# Side-chain swaps in a minibinder against a bacterial RidA family protein

The target was a bacterial RidA family protein with the sequence: MKKTILTAPSAPAAIGPYAHGNAFEGLIFTSGQLPVDGETSKVVEGGITEQSQKSLENLVAVLEAGGGNVDTVLKTTCYLANISDFVAFNAVYAEVFKTDCPARSCFAVKDLPMGVLVEVEAIAHKA

The starting minibinder had the sequence: GLEEVLRDLEIERNAMKAIALLNGIDVKEVEKLAEKIKKEVEKRSKEGYSVKELKEIIIREFTRFIKENGVTRIP

Modelled complex:
Amino acid sequence: MKKTILTAPSAPAAIGPYAHGNAFEGLIFTSGQLPVDGETSKVVEGGITEQSQKSLENLVAVLEAGGGNVDTVLKTTCYLANISDFVAFNAVYAEVFKTDCPARSCFAVKDLPMGVLVEVEAIAHKA
Amino acid sequence: GLEEVLRDLEIERNAMKAIALLNGIDVKEVEKLAEKIKKEVEKRSKEGYSVKELKEIIIREFTRFIKENGVTRIP
């Protein structure tokens, strides 16, 4: 069996050596989703709340491209530019993942691409 | 409404308890702060604060706690 390359219509084009995601044998793997508008290729305006909303929106789009959804996510990995942004990030995250939540790792990193405040990736199964 | 805000507070209270455990902070300190936040939210709701303004109180107070306690690990 061969993997299926996933592309979300609303996410920025993958210009580098990566895909938005891959699906294989009923599993979905996403790249880290940045808070970037796919039409403008720019980081959305606003702070952690607005960036968290956009990053998670892009994540959901890739999940749906693979035949999954928020209820089929098994694991999230969440990268923050500042650990003190966690509470605001978590408030947005909780609006997306309400029940039967995925396993989660969340931590601050030294730098994120384009100076963004948040990046989120996921592993999910097909619905 | 106030019910939505209190649900958000409960979500963040639980996350902050996990943060306390991960960082060696006494969970009772989180519970004290959560109760203080609840009282402030209830008071400001009676004063006509919007849902958005009330949620911002929760975020502000717990963010301050993270900064003041040198948190290095989050769930």

All structures and effects on binding described here came from computational models of the complex, and none was measured.

## Helix 1 and the C-terminal loop

The first mutant, E12N + V71L, had lower predicted affinity than the starting design, which remained the parent sequence. In binder helix 1, Glu12 had rested against target Val87 and formed hydrogen bonds to Asn90 and the backbone of Ala91, while Val71 in the binder's loop only grazed target Ile83. The mutant could not be placed reliably on the target. The shorter asparagine may have failed to reach the partners of glutamate, although the two swaps were not separated.

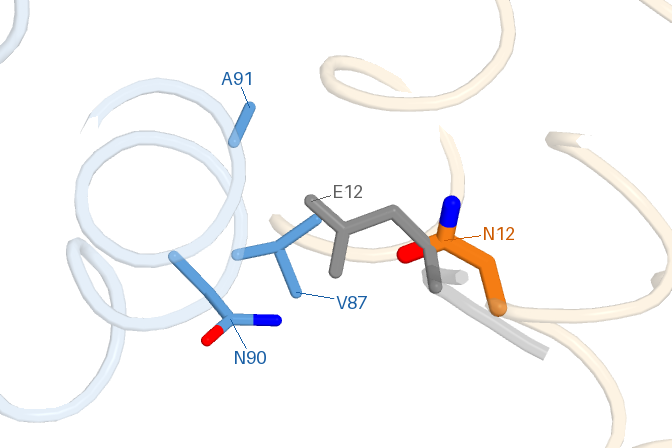
The E12N swap, with the old side chain in gray, the new one in orange, and target Val87, Asn90 and Ala91 in blue. Here and below, any dashes link polar atoms that lie close in one sampled model; the text goes by what most predictions agree on, which may be fewer bonds.

V71M + R73M, confined to the loop, was computed to be unfavorable. Binder Val71 and Arg73 had each made only glancing contact with target Ile83, yet with two methionines the binding arrangement became uncertain. The pair removed a branched side chain and a positive charge, but such marginal contacts did not explain the loss.

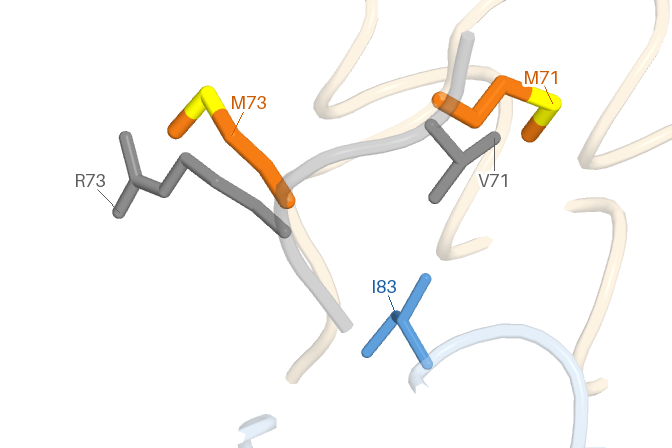
The V71M + R73M swaps beside target Ile83.

Predicted affinity was also lower for E12N + A15L, both in helix 1. Binder Ala15 had set its methyl group against target Phe86, about one turn from the hydrogen bonds of Glu12. No dependable model of the new complex emerged. Leucine may have crowded the aromatic ring, but E12N was shared with the first mutant and could have caused both losses.

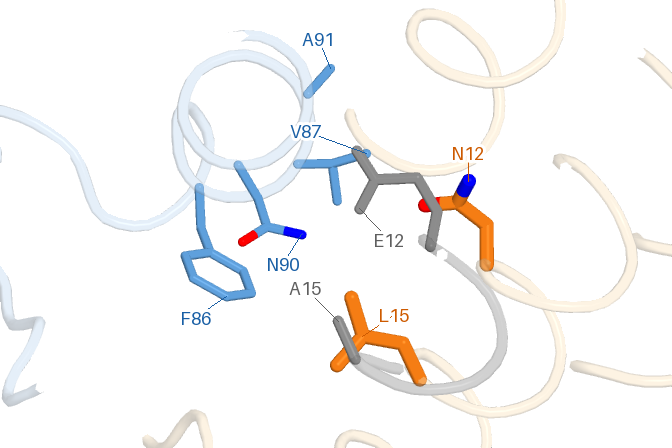
The E12N + A15L swaps with target Phe86, Val87, Asn90 and Ala91.

F62I + I74T, which altered helix 3 and the loop, was computed to be unfavorable. Binder Phe62 had leaned on target Val87, and binder Ile74 had covered a hydrophobic patch formed by target Ile83, Phe86, Cys106 and Phe107. The mutant's position on the target was unresolved. A small, polar threonine would plausibly suit that patch poorly, though losing the ring at binder position 62 may also have mattered.

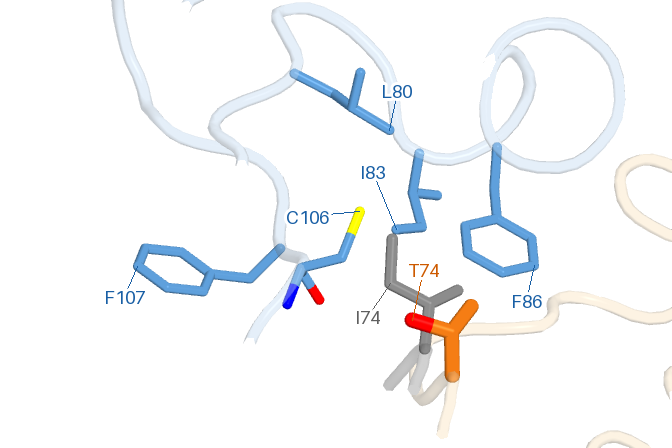
The I74T swap among target Leu80, Ile83, Phe86, Cys106 and Phe107.

## The surface around target Phe86

The single swap I19V in helix 1 gave higher predicted affinity, and this mutant became the parent sequence. Valine lay against target Phe86 as isoleucine had, retaining a branched hydrophobic surface with one carbon fewer. Elsewhere, binder Ile66 acquired a contact with target Ile83. One interpretation is that the smaller side chain allowed the binder's helices to settle more comfortably around the aromatic ring.

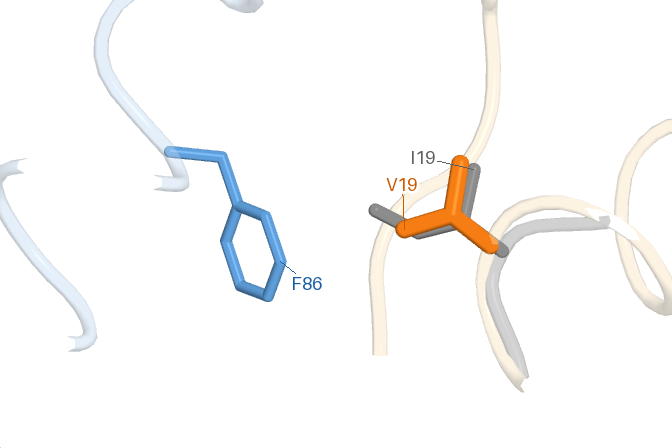
The I19V swap next to target Phe86.

E12Q + A15T, on the same helix, was computed to be favorable and was carried forward with Val19. Binder Gln12 kept the hydrogen bond to target Asn90 and bonded to the backbone of Val87, giving up glutamate's packing on Val87 and its bond to the Ala91 backbone. Binder Thr15 preserved the contact with target Phe86 and added a hydrogen bond to Asn90. In helix 3, binder Ile59 picked up a contact with target Val87, also seen in the starting design, while binder Ile66 lost those with target Ile83 and Ser84.

Threonine carries both a methyl and a hydroxyl group, which probably suited a site where an aromatic ring adjoined an amide. Glutamine has the reach of glutamate but can also donate hydrogen bonds. Neither swap was tested alone, so the gain belonged to the pair.

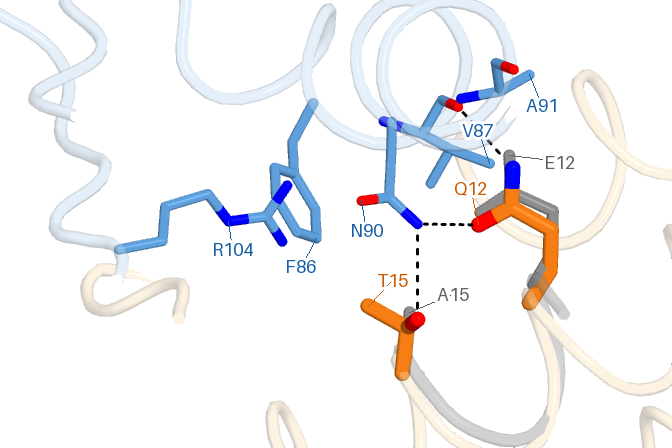
The E12Q + A15T swaps with target Phe86, Val87, Asn90, Ala91 and Arg104.

With I66S + R73Y, predicted affinity was far lower than for the new parent sequence. Ile66 in binder helix 3 had been in contact with target Phe86 and Val87, whereas Arg73 in the loop merely brushed target Ile83. The models did not settle on a credible complex. Replacing a hydrophobic contact with a small, polar serine seemed the likelier cause, although the tyrosine could not be excluded.

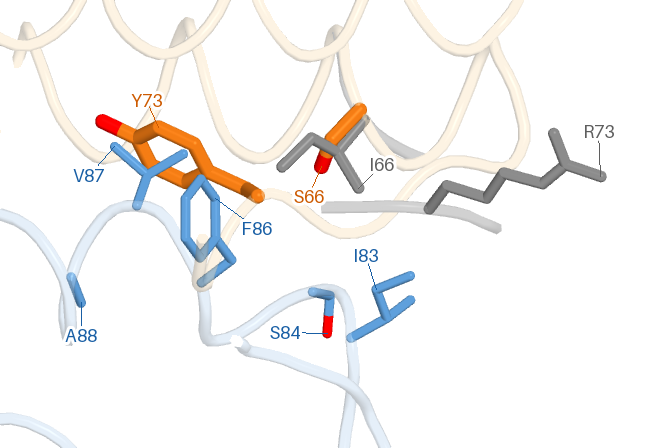
The I66S + R73Y mutant laid onto the parent sequence's pose, with target Ile83, Ser84, Phe86, Val87 and Ala88.

## The loop and helix 2

The loop swap I74L left predicted affinity essentially unchanged and was not retained. Leucine still reached target Ile83, Phe86 and Cys106 but no longer met Phe107. This suggested that the Phe107 contact was dispensable as long as a similar aliphatic side chain covered the rest of the patch.

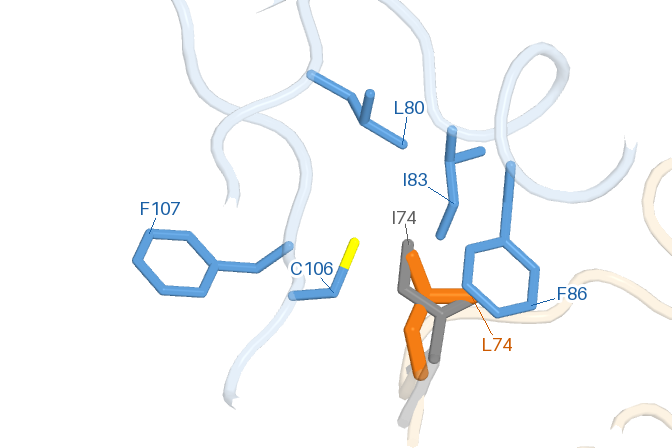
The I74L swap among target Leu80, Ile83, Phe86, Cys106 and Phe107.

G70K, earlier in the loop, was computed to be neutral, and the parent sequence kept its glycine. Neither residue engaged the target consistently. The loop apparently tolerated a long, charged side chain here without drawing any benefit from it.

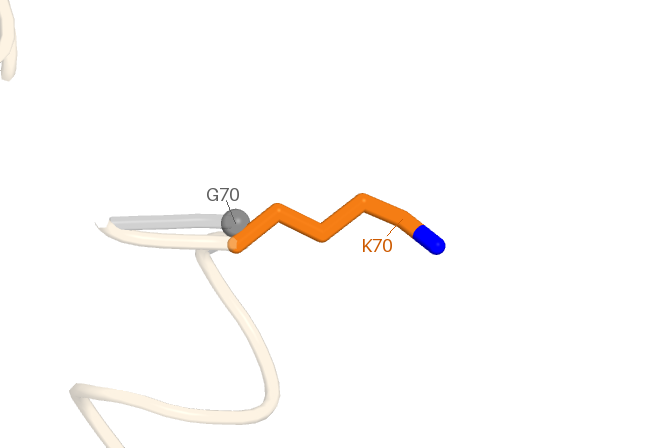
The G70K swap, with no target residue near enough to be drawn.

K32E in helix 2 made no appreciable difference to predicted affinity and was also set aside. This binder position had no stable contact with the target before or after, consistent with its indifference to a reversal of charge.

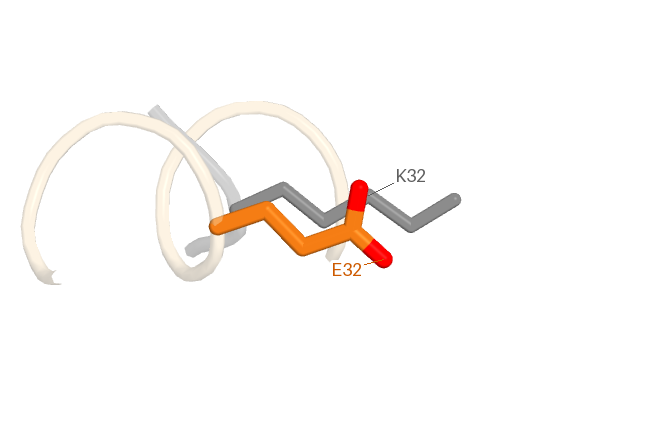
The K32E swap, with no target residue within drawing distance.

## The faces of helices 1 and 3

I11N + I59V was computed to be unfavorable. Ile11 in binder helix 1 had by this stage only skimmed target Ala94, and asparagine made no lasting contact. In helix 3, binder Val59 met target Val87 and Ala88 just as Ile59 had. Both swaps reduced the nonpolar surface offered to the target helix, which may have accounted for the loss, but their shares were unknown.

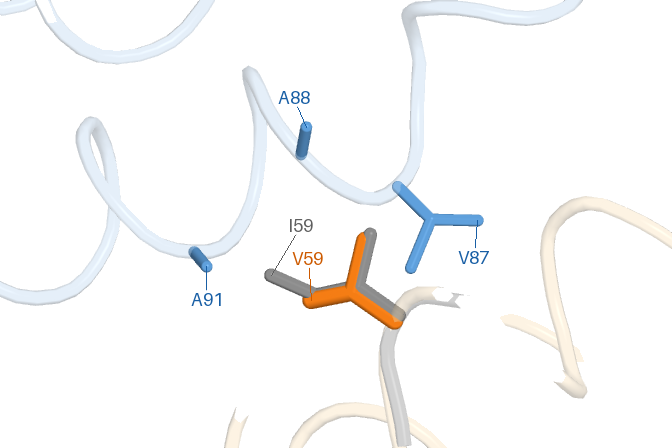
The I59V swap facing target Val87, Ala88 and Ala91.

For T15M + I59V, predicted affinity was much lower. Binder Val59 again preserved the contacts with target Val87 and Ala88. Binder Met15 pressed against target Phe86 and Asn90 but lacked threonine's hydrogen bond to the latter. Binder Gln12 also lost its bond to the target Val87 backbone, although binder Ile66 regained contact with target Ser84. Since the previous mutant shared I59V and suffered less, the longer methionine had probably disrupted the polar network around target Asn90.

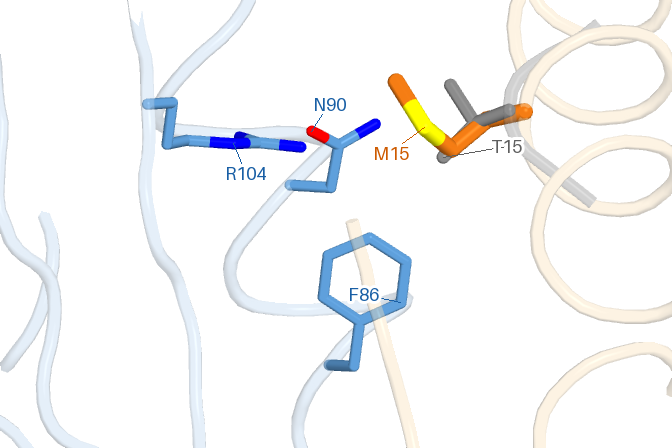
The T15M swap with target Phe86, Asn90 and Arg104.

A18Q + L21R, further along helix 1, was computed to be favorable, and both swaps entered the parent sequence. Neither position made persistent contact with the target in either form, so the contacts offered no explanation. Polar residues that favor helices might have suited the binder's own surface better, but this remained conjecture, and neither swap could be credited individually.

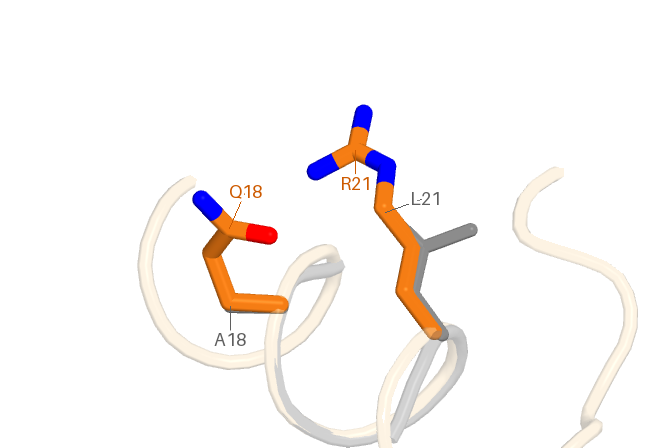
The A18Q + L21R swaps, with no target residue close enough to appear.

## Helix 3 and the C-terminal residues

The loop mutant V71W + I74T was computed to be strongly unfavorable relative to the updated parent sequence. Binder Val71 had lain at the fringe of target Ile83, and binder Ile74 had spanned target Ile83, Phe86, Cys106 and Phe107. As with the earlier mutant containing Thr74, no reliable bound arrangement was found. The recurrence supported a need for a hydrophobic residue at position 74, although threonine was never tested alone and the bulky tryptophan may have added its own penalty.

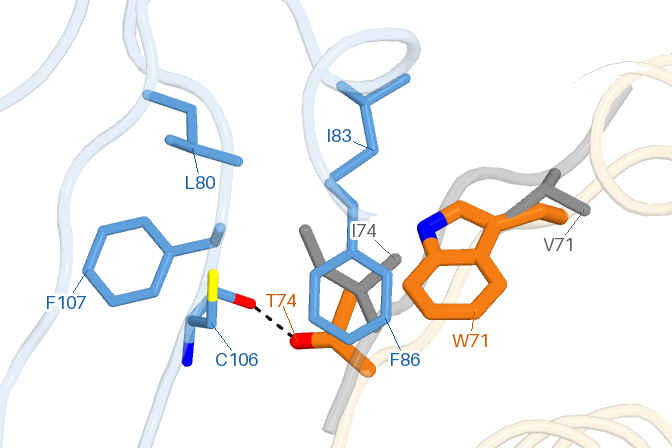
The V71W + I74T swaps with target Leu80, Ile83, Phe86, Cys106 and Phe107.

After E56N in helix 3, predicted affinity stayed about the same, and the swap was not adopted. Neither glutamate nor asparagine held a contact with the target, so the negative charge at this binder position seemed to contribute little to recognition.

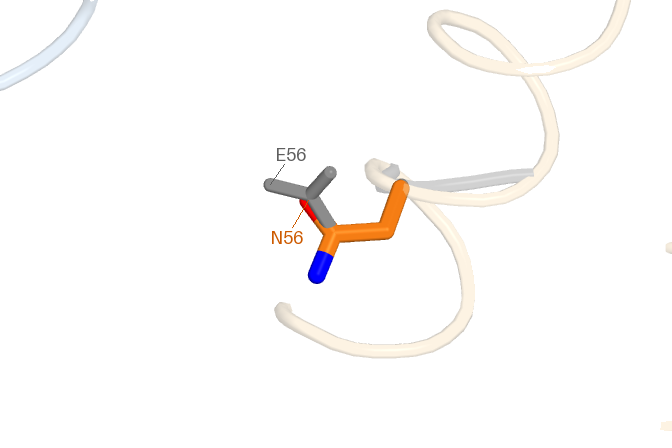
The E56N swap, with no target residue near enough to be shown.

I74L, now made in the parent sequence carrying Gln18 and Arg21, was again computed to be neutral. Leucine once more gave up target Phe107 while holding Ile83, Phe86 and Cys106. Isoleucine was kept, but the agreement between the two backgrounds indicated that either isomer could serve.

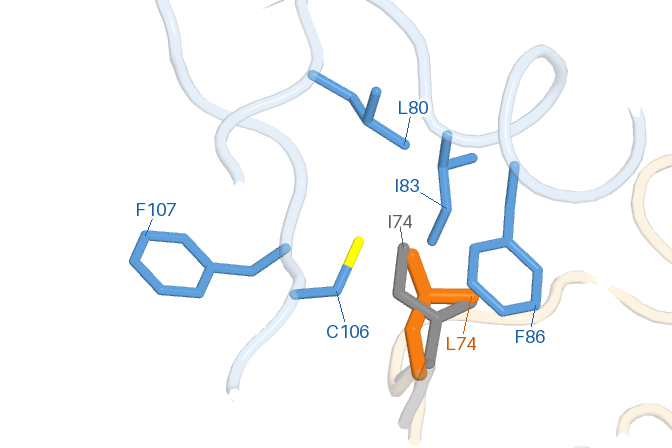
The I74L swap surrounded by target Leu80, Ile83, Phe86, Cys106 and Phe107.

T63D in helix 3 gave far lower predicted affinity. Aspartate sat against target Ser84 just as threonine had, so the contacts alone did not account for the drop. Because this was a single swap, however, the effect could be assigned to binder position 63. A carboxylate is costly to shield from water, and it may also have been repelled by the neighboring target Asp85.

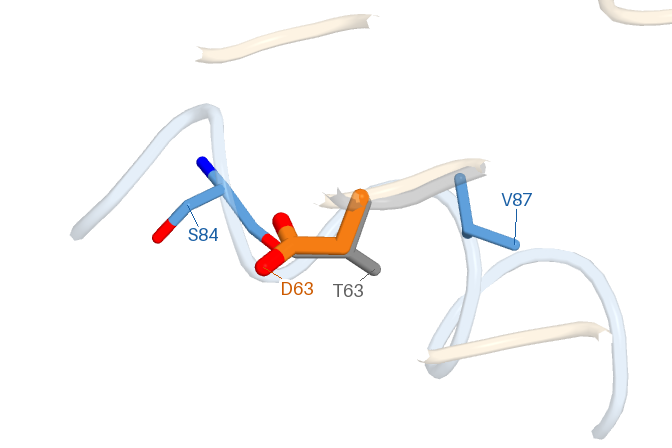
The T63D swap beside target Ser84 and Val87.

F62M + P75L was computed to be unfavorable. In helix 3, binder Met62 maintained the contact that phenylalanine had made with target Val87. At the C terminus, binder Leu75 kept the backbone hydrogen bond to target Arg104 but lost proline's contact with Phe86. The compact, rigid proline ring may have helped seat the end of the loop, though a poorer fit of methionine was also possible.

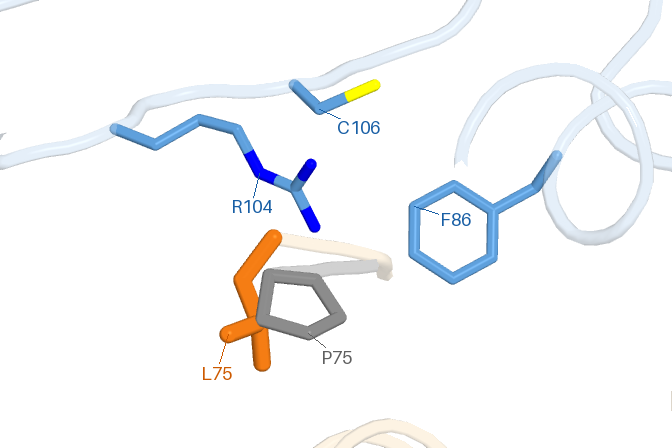
The P75L swap with target Phe86, Arg104 and Cys106.

V19W + T63L, spanning helices 1 and 3, had sharply lower predicted affinity and was discarded. Binder Val19 had abutted target Phe86, and binder Thr63 had adjoined target Ser84; the mutant's placement was too uncertain to assign new contacts. Tryptophan plausibly overfilled a site where trimming isoleucine to valine had helped. Leucine also changed a position already sensitive to aspartate, so either swap could have been responsible.

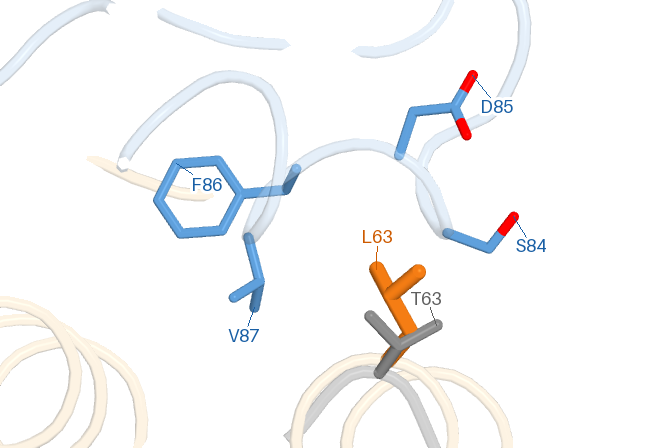
The T63L swap near target Ser84, Asp85, Phe86 and Val87.

## The interface as a whole

The best design combined E12Q + A15T + A18Q + I19V + L21R. Its predicted affinity was far higher than that of the starting design, and its interface was modelled with confidence.

Its sequence was: GLEEVLRDLEIQRNTMKQVARLNGIDVKEVEKLAEKIKKEVEKRSKEGYSVKELKEIIIREFTRFIKENGVTRIP

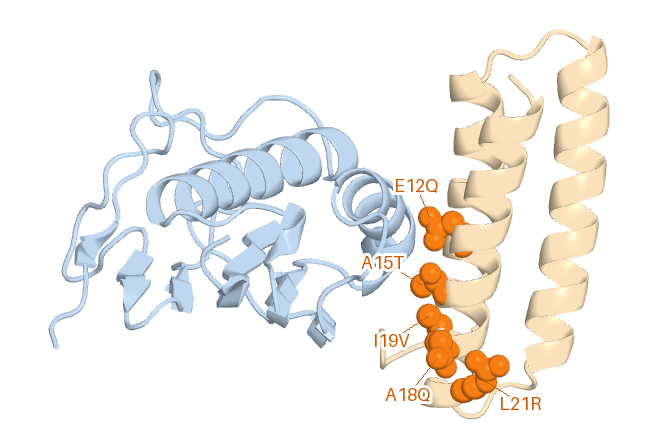
The final complex, with the target in pale blue, the binder in pale orange, and side chains that differ from the start as orange spheres.

The predictions favored a binder that surrounded target Phe86 and Val87 with closely fitted nonpolar side chains. Binder Val19, Ile66 and Pro75 met target Phe86, while binder Ile59 and Phe62 covered target Val87. Valine was preferred to isoleucine at position 19, and either isoleucine or leucine at position 74 served the patch around target Ile83, Phe86 and Cys106. Evidence for keeping binder Ile59, Phe62, Ile66 and Pro75 came only from paired swaps.

For the polar contacts, the models favored binder Gln12 together with Thr15, a long amide and a small hydroxyl side chain that both bonded to target Asn90. The binder's terminal backbone bonded to target Arg104, and binder Thr63 and Lys67 lay against target Ser84. Away from the contacts, binder Gln18 and Arg21 were jointly favorable, whereas the swaps at positions 32, 56 and 70 were neutral.

The clearest choice to avoid, according to the predictions, was aspartate in place of the small, uncharged Thr63. Paired swaps also argued, less directly, against a shortened side chain at binder position 12, bulky ones at 15 and 19, small polar ones at 66 and 74, and larger replacements for Val71.